Substitutions in a nanobody against LppE, trial by trial

The target is lipoprotein LppE from *Mycobacterium*, and the sequence below may be only one of its domains.

Target sequence: MGAALVAASCSGCFTRDDKATQKTAHITVDNNSRTSHAITCNQVNWLLTANISAAPANVKVLLRLDSDKPTVESVHFDNFAGFYGVSNGGAGDAKIRVVKDVYTITGNAVGTQLNDPRVSVTKPFSVEVGC

Starting nanobody, numbered sequentially from its first residue, as is the target: QVQLQESGGGLVQAGGSLRLSCAASGRISYLFAMAWFRQTPGKEREFVAAIILYNDTDLYADSVKGRLTISRGNAKNTVSLQMNVLKPDDTAVYYCAAIGLERDGTRVYWGQGTQVTVSS

Predicted structure:
């Protein structure tokens, strides 16, 4: 009865079961690592988008889950220790490993430190995200 | 072949405003960002502002924060730099840059530059 009844009358408050499952992401780019609990996962058909906020950094992952072999459509790094880069079909590389509900994406992102965008950089990365 | 076309430079009094525009044309594999740099004679180009095109994140050099604003233009691959409260120290040639990503690196395409002169 209790708090569950109040939760049912609130717009997603209190004992929502999805809030009890804390989403976690671990991100490493080169030698810099961050852990985030600010994650929004959205799946439409076979496309999963994970938006990870680790202020001042933002990381967006787009995965295609429609086949025998899941693939990484893109990973975008926005101000991750000053790095701005992407891994997609035209730049860098990425692969995915899925264990239960944890997605591990590894590869190389191509981008720049925007204090001098004349200098191109390629950085190894790992993104582990639980949705 | 990639071409960048800047416009909007000129002479303005201190405290005045100018709006620069830049359009990129031609084939860029993945246009990641567009940016403005500036250069005074005898010095290297210095960063002014950038916009990351996939999410419109904007970045500024500390020296211009609060006075200059980068934004997307109306046409594809177009950016603008609104320059307010201009100072004599803002006098420079302003260059537009388009930053493309390729498999193994980045490629920077530069415009020809447009002169901004701020008189006291």
């Amino acid at each position: 009865m209790g708090a569950a009844l109040v939760a049912a009358s609130c717009s997603g408050c209190f004992t929502r079961d999805d809030k009890a499952t804390q989403k976690t992401a671990h991100i490493t780019v080169d030698n810099n690592s961050r852990t985030s609990h600010a994650i929004t996962c959205n799946q439409v058909n076979w496309l999963l988008t994970a938006n990870i906020s680790a202020a001042p950094a933002n990381v967006k992952v787009l995965l295609r889950l429609d086949s025998d072999k899941p693939t990484v459509e893109s990973v975008h790094f926005d101000n991750f220790a000053g790095f701005y880069g992407v891994s997609n079909g035209g730049a860098g590389d990425a692969k995915i490993r899925v264990v239960k509900d944890v997605y591990t994406i590894t590869g190389n992102a191509v981008g720049t430190q925007l204090n001098d965008p004349r200098v191109s950089v390629t950085k190894p990365f790992s993104v582990e995200v639980g949705c | 072949q990639v071409q960048l076309q800047e416009s909007g430079g000129g002479l303005v009094q201190a405290g005045g405003s100018l709006r620069l525009s830049c359009a990129a044309s031609g084939r860029i594999s993945y246009l990641f960002a567009m940016a403005w740099f500036r250069q005074t004679p005898g010095k290297e180009r210095e960063f002014v502002a950038a916009i990351i095109l996939y999410n419109d994140t904007d970045l500024y050099a500390d020296s211009v924060k609060g006075r200059l604003t980068i934004s997307r233009g109306n046409a594809k691959n177009t950016v603008s730099l609104q320059m307010n409260v201009l100072k004599p120290d803002d006098t420079a040639v302003y260059y537009c840059a388009a930053i493309g990503l390729e498999r193994d690196g980045t490629r920077v395409y530069w415009g020809q530059g447009t002169q901004v002169t701020v008189s006291s």

Every structure and every binding effect described here was computed; nothing was measured in a laboratory.

1. Trial 1 made one substitution in the starting design, T106L, in CDR3. What happened to predicted binding with T106L was that it went down, by a large margin, so the starting design remained the current lead. In that design, the binder's Thr106 packed against Gly111 and Ser120 of the target. With leucine, the model could not settle on a dependable placement, so there are no new contacts to read. Leucine is bulkier than threonine and lacks its hydroxyl, so it may simply have fitted poorly there.

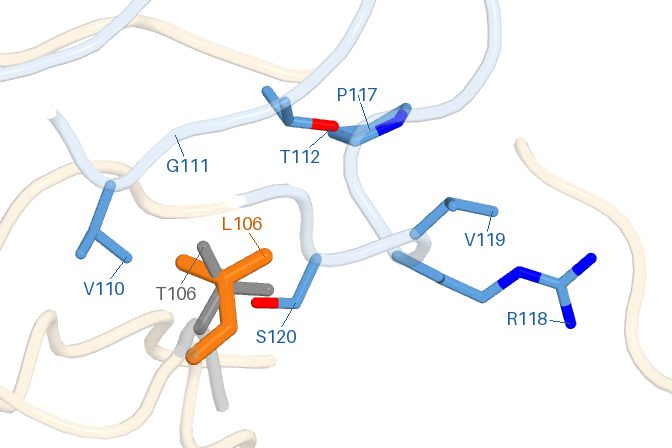
T106L in close-up, with the old side chain in gray, the new one in orange and target residues, including Gly111 and Ser120, in blue. Dashes in these pictures mark polar contacts in a single prediction; some don't hold up in repeat predictions, and the text doesn't count them.

2. Trial 2 paired L59V in CDR2 with L101G in CDR3. Annotation for the binder: L59V + L101G was predicted to make it bind the target much worse, and the pair was dropped. Leu59 had packed on the target's Tyr84 and Leu114, while Leu101 had packed on its Val86 and Val110. The variant gave no trustworthy pose to compare. Both substitutions trim nonpolar bulk from nonpolar contacts, which is a plausible cost, but the trial cannot say which of the two mattered more.

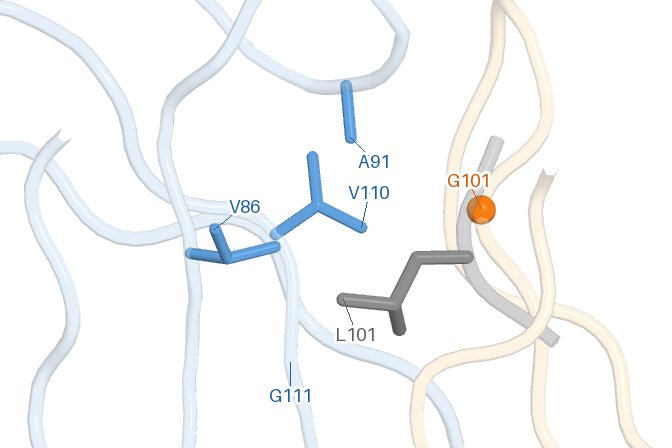
L101G in close-up, with Val86, Ala91, Val110 and Gly111 of the target.

3. Trial 3 joined N55H in CDR2 to E102D in CDR3. Summed up in a word, the prediction for N55H + E102D was "worse", and far worse at that; the starting design stayed in the lead. Asn55 had been hydrogen bonded to the target's Asp78. Glu102 had made only slight contact with Gly90, Ala91 and Val110. The model offered no reliable view of either replacement. Histidine is larger than asparagine and may have upset the polar contact with Asp78, but the drop cannot be pinned on one substitution.

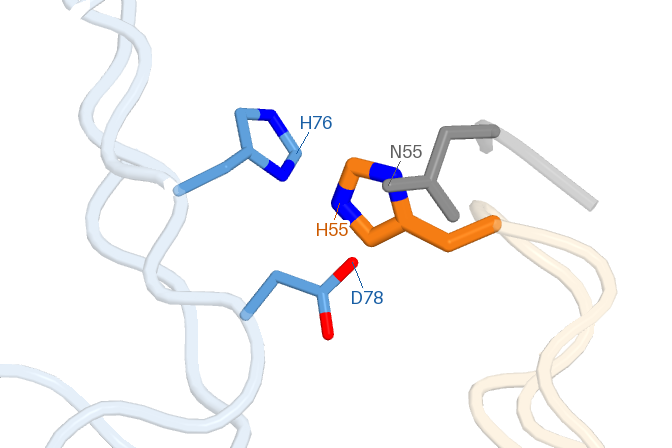
N55H in close-up, with His76 and Asp78 of the target.

4. Trial 4 tested D104T, in CDR3. In the D104T variant, the bond with the target was predicted to be stronger than in the current lead, so this substitution was carried forward. Asp104 had only grazed the target's Thr122. Thr104 formed a hydrogen bond to Thr122 through its own backbone, and elsewhere the binder's Tyr54 gained a hydrogen bond to Asp78. Since the new bond at 104 does not come from the side chain, the likelier benefit of threonine is that it removes a charge and lets the loop settle closer.

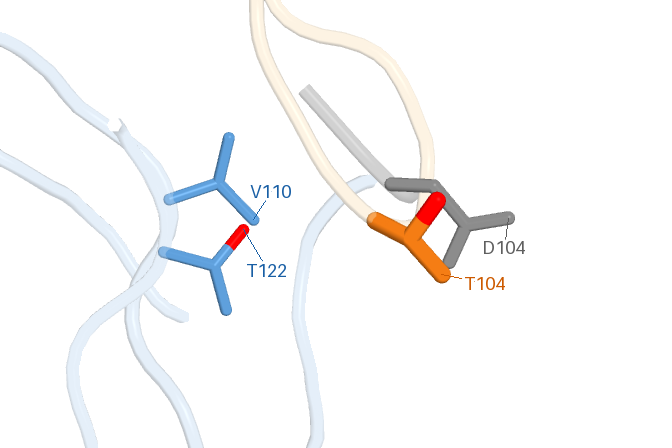
D104T in close-up, with Val110 and Thr122 of the target.

5. Trial 5 added T57S, in CDR2, to the lead carrying D104T. T57S appeared to improve predicted binding to the target, and it too was kept. The contacts changed little: Thr57 had lightly touched the target's Tyr84, whereas Ser57 lightly touched Asp78. Serine keeps the hydroxyl in a smaller side chain, which may suit a spot beside an acidic residue. Even so, such faint contacts do not really account for the gain.

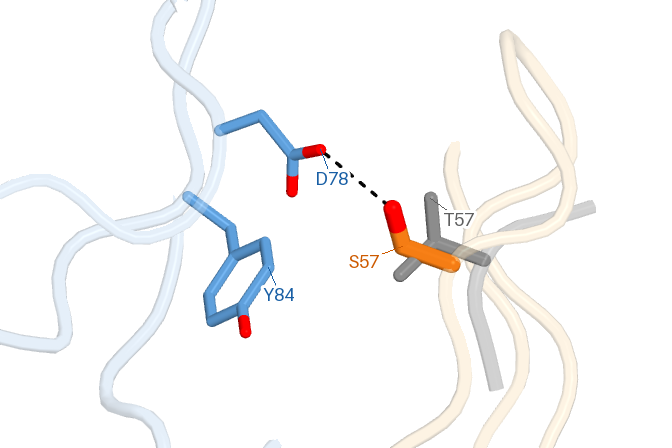
T57S in close-up, with Asp78 and Tyr84 of the target.

6. Trial 6 combined I99D and R103Q, both in CDR3. Under I99D + R103Q, predicted affinity for the target went down sharply, and the current lead stood. Ile99 had packed on the target's Pro117. Arg103 had done more: its side chain hydrogen bonded to the backbone of Gly89 and Gly92, and its backbone bonded to that of Gly90 and Gly92. No dependable pose emerged for the variant. One substitution put a negative charge beside a proline and the other removed a positive charge, so either could be responsible.

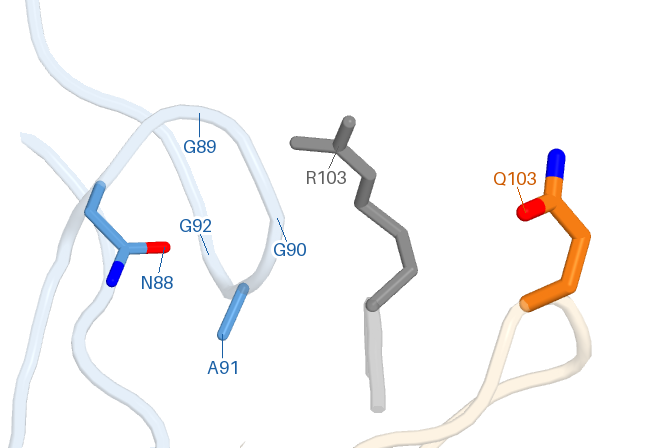
R103Q in close-up, laid onto the earlier design's pose, with target residues Asn88 to Gly92.

7. Trial 7 made I99D by itself. What happened to predicted binding with I99D was that it again went down by a large margin, and the lead did not change. The residue being replaced was the same Ile99, packed on the target's Pro117, and once more the model found no secure arrangement. A charged aspartate is a poor match for a nonpolar proline, which probably explains the loss. This substitution was therefore enough to cause a collapse without R103Q, whose own effect in the previous trial stays unknown.

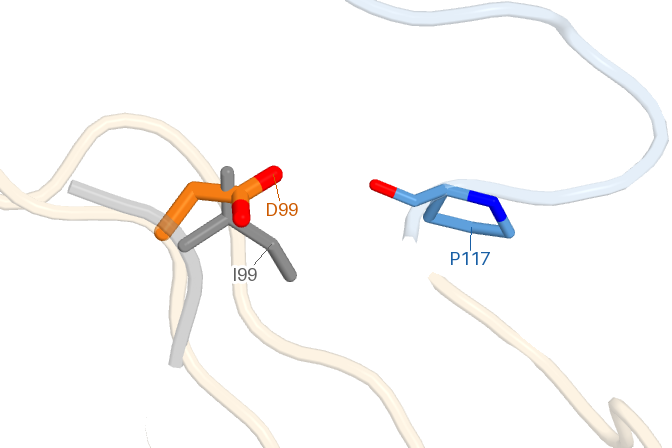
I99D in close-up, laid onto the earlier design's pose, with Pro117 of the target.

8. Trial 8 put L101A and T106L together, both in CDR3. Annotation for the binder: L101A + T106L was predicted to make it bind the target better, and the pair joined the lead. Leu101 had packed on the target's Val86; Ala101 only brushed Val86, Gly90 and Ala91. Thr106 had packed on Gly111 and hydrogen bonded to Ser120. Leu106 kept its backbone bond to Ser120 while packing on Val110, Gly111, Thr112 and Ser120. Phe32 also gained packing on Val86, and Val108 on Arg118. T106L alone had failed in the starting design, so the smaller alanine may have made room for leucine, although positions 57 and 104 had changed since then too.

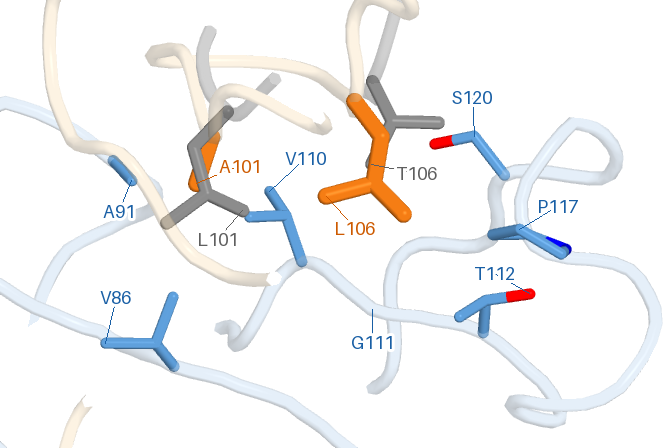
L101A and T106L in close-up, with target residues including Val86, Val110, Gly111 and Ser120.

9. Trial 9 tried I99V, in CDR3. Summed up in a word, the prediction for I99V was "neutral", and the current lead was left as it was. Both Ile99 and Val99 packed on the target's Pro117. Valine is slightly smaller but just as nonpolar, which likely explains why it was tolerated where aspartate was not.

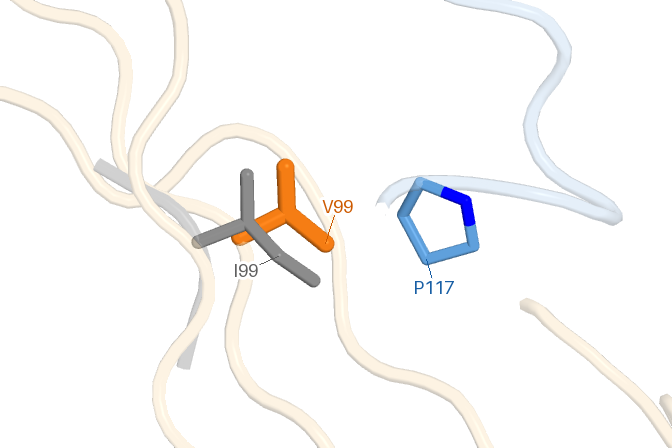
I99V in close-up, with Pro117 of the target.

10. Trial 10 changed the recently altered CDR3 positions again, with A101D + L106V. In the A101D + L106V variant, the bond with the target was predicted to be far weaker than in the current lead, so neither was kept. Ala101 had lightly touched Val86, Gly90 and Ala91. Leu106 had packed along Val110, Gly111, Thr112 and Ser120, with a backbone hydrogen bond to Ser120. The variant had no pose worth interpreting. A charge near Val86 and a smaller side chain at 106 are both plausible faults, and the trial does not separate them.

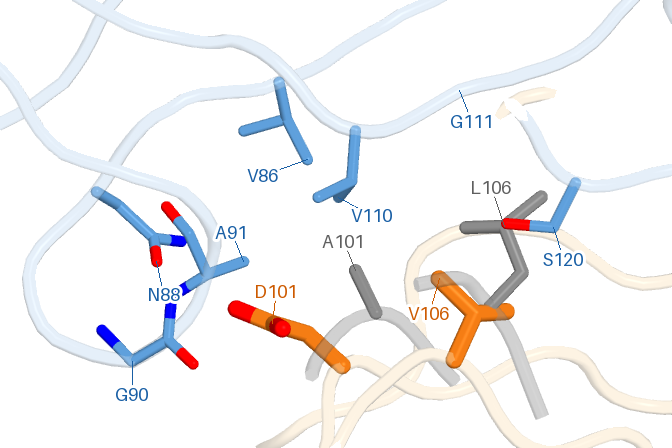
A101D and L106V in close-up, laid onto the earlier design's pose, with target residues including Val86, Val110, Gly111 and Ser120.

11. Trial 11 combined Y30N in CDR1 with V108F in CDR3. Y30N + V108F appeared to improve predicted binding to the target, and both substitutions entered the lead. Tyr30 had hydrogen bonded to the target's His76 and packed on Val86; Asn30 hydrogen bonded to Asn88 instead. Val108 had packed on Arg118, while Phe108 touched Pro117 and Arg118 only lightly. Packing by Phe37 and Ile99 on Pro117, and by Trp110 on Arg118, was lost. On balance the contacts do not explain the gain, and it cannot be divided between the two.

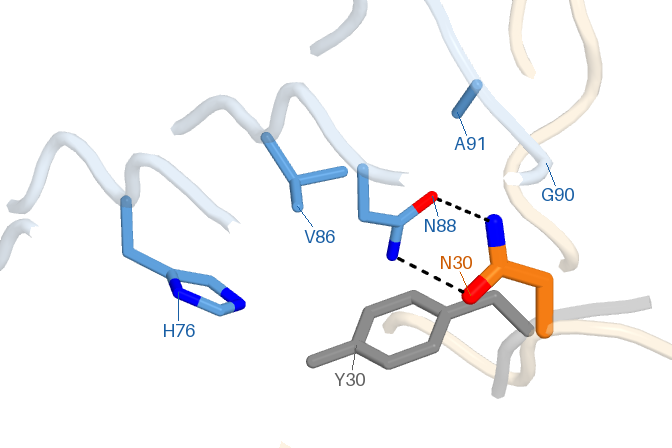
Y30N in close-up, with target residues including His76, Val86 and Asn88.

12. Trial 12 paired A33M in CDR1 with R103K in CDR3. Under A33M + R103K, predicted affinity for the target held steady, so the lead was unchanged. Ala33 had no steady contact with the target, whereas Met33 packed on Thr112. Lys103 kept the backbone bonds to Gly90 and Gly92 and a side-chain bond to the backbone of Gly92, but lost arginine's bond to Gly89 and its packing on Gly90. Lysine preserves the positive charge, which may be why the pair cost nothing overall.

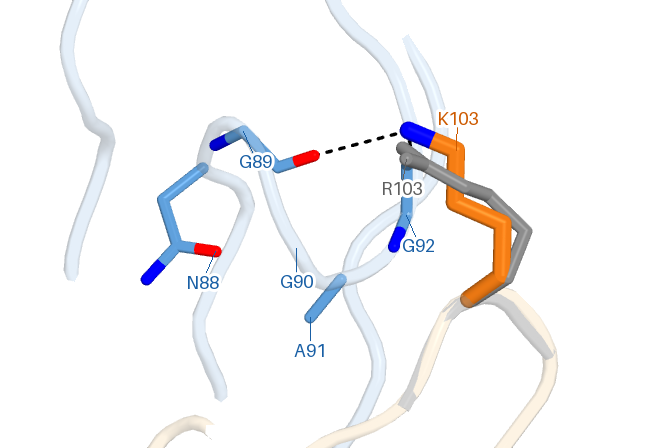
R103K in close-up, with target residues Asn88 to Gly92.

13. Trial 13 made N55S, in CDR2. What happened to predicted binding with N55S was that it stayed put, and the lead was retained. Asn55 had hydrogen bonded to the target's Asp78; Ser55 did the same and also packed on it. Phe32 gained packing on Gly111 and Thr112, and Tyr54 gained a hydrogen bond to the backbone of Phe77, while Arg103 lost its packing on Gly90. Serine is small and polar like asparagine, a likely reason the swap was harmless.

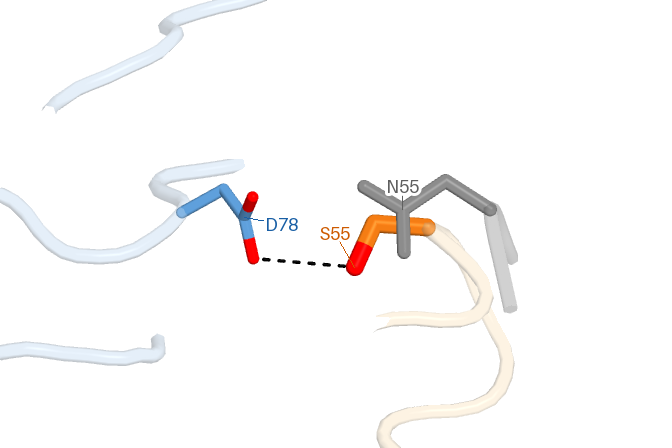
N55S in close-up, with Asp78 of the target.

14. Trial 14 combined N55S with R103K. Annotation for the binder: N55S + R103K was predicted to make it bind the target no differently, and the lead stayed in place. Ser55 again bonded to and packed on Asp78. Lys103 again held Gly90 and Gly92 but gave up the side-chain bond to Gly89. The gains at Phe32 and Tyr54 seen with N55S alone also returned. Both replacements keep the polar or charged character of the original, which fits the flat result.

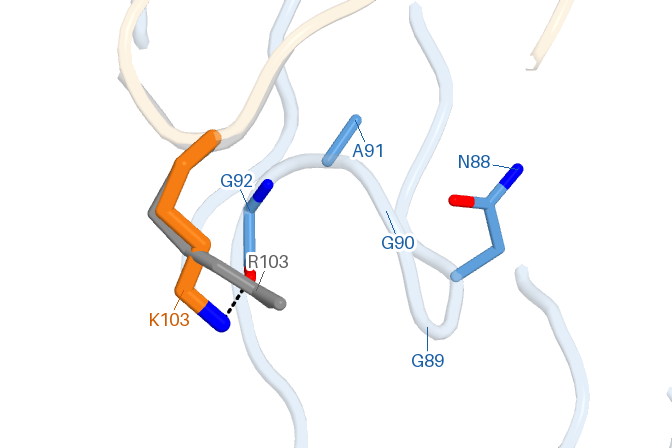
R103K in close-up, in the variant that also carries N55S, with target residues Asn88 to Gly92.

15. Trial 15 joined Y54F in CDR2 to R103K. Summed up in a word, the prediction for Y54F + R103K was "worse", and the lead was kept. Tyr54 had packed on the target's His76; Phe54 packed on both His76 and Asp78. Lys103 showed the same reduced bonding as before. Since R103K had come at no net cost in two other pairs, suspicion falls on the lost tyrosine hydroxyl, but the contacts do not show why, and Y54F was never tried alone.

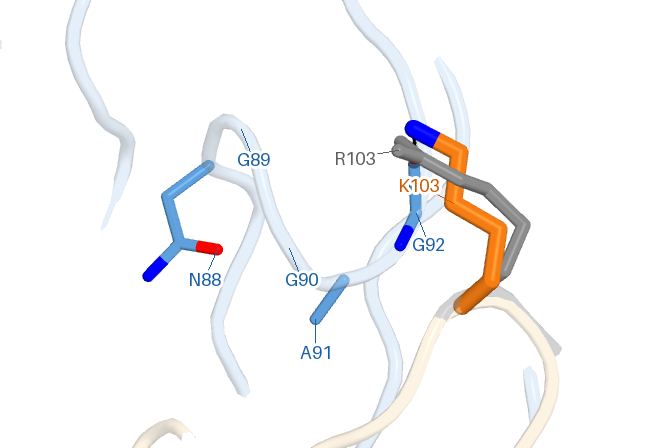
R103K in close-up, in the variant that also carries Y54F, with target residues Asn88 to Gly92.

16. Trial 16 tested E102G, in CDR3. In the E102G variant, the bond with the target was predicted to be far weaker than in the current lead, and the substitution was rejected. Glu102 had made only faint contact with Gly90, Ala91, Gly92 and Val110, and no reliable pose was found for Gly102. Contacts this light do not explain so large a loss.

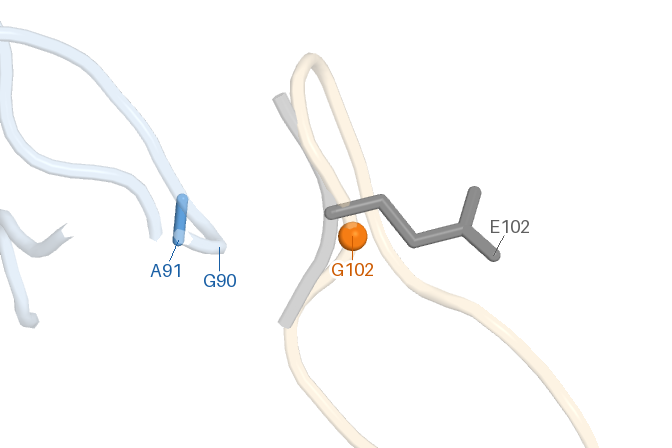
E102G in close-up, with Gly90 and Ala91 of the target.

The overall best was therefore the lead set in trial 11, carrying Y30N, T57S, L101A, D104T, T106L and V108F. It was predicted to bind far better than the starting design.

Final design: QVQLQESGGGLVQAGGSLRLSCAASGRISNLFAMAWFRQTPGKEREFVAAIILYNDSDLYADSVKGRLTISRGNAKNTVSLQMNVLKPDDTAVYYCAAIGAERTGLRFYWGQGTQVTVSS

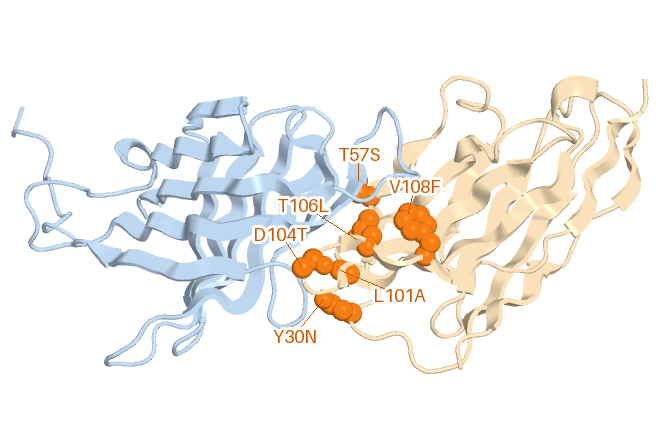
The whole final complex, with the target in pale blue, the binder in pale orange and the side chains that differ from the start as orange spheres.

What does this target want from a binder? Around Asp78, the predictions favor small polar side chains: asparagine or serine at 55, and serine at 57, which hydrogen bonds to Asp78 in the final model. Tyrosine at 54, beside His76, looks worth keeping, though the evidence against phenylalanine comes from a pair. Along the glycine-rich loop from Gly89 to Gly92, they favor a positive side chain at 103. Arginine makes more contacts, but lysine appeared to serve about as well.

Against Val110, Gly111 and Ser120, leucine at 106 is favored alongside alanine at 101, not on its own in the starting design. Threonine at 104 is favored next to Thr122. Nonpolar side chains at 32 and 59 cover Tyr84, and Glu44 forms a salt bridge with Arg118; Phe32 and Glu44 were never varied, so their importance is inferred from the model alone. Asparagine at 30 and phenylalanine at 108 were favored only as a pair.

The clearest thing to avoid is aspartate at 99, where isoleucine and valine were equally acceptable. Glycine at 102 is also disfavored, for reasons the contacts do not reveal. Aspartate at 101 and histidine at 55 appeared only in failed pairs, so they call for caution rather than a firm rule.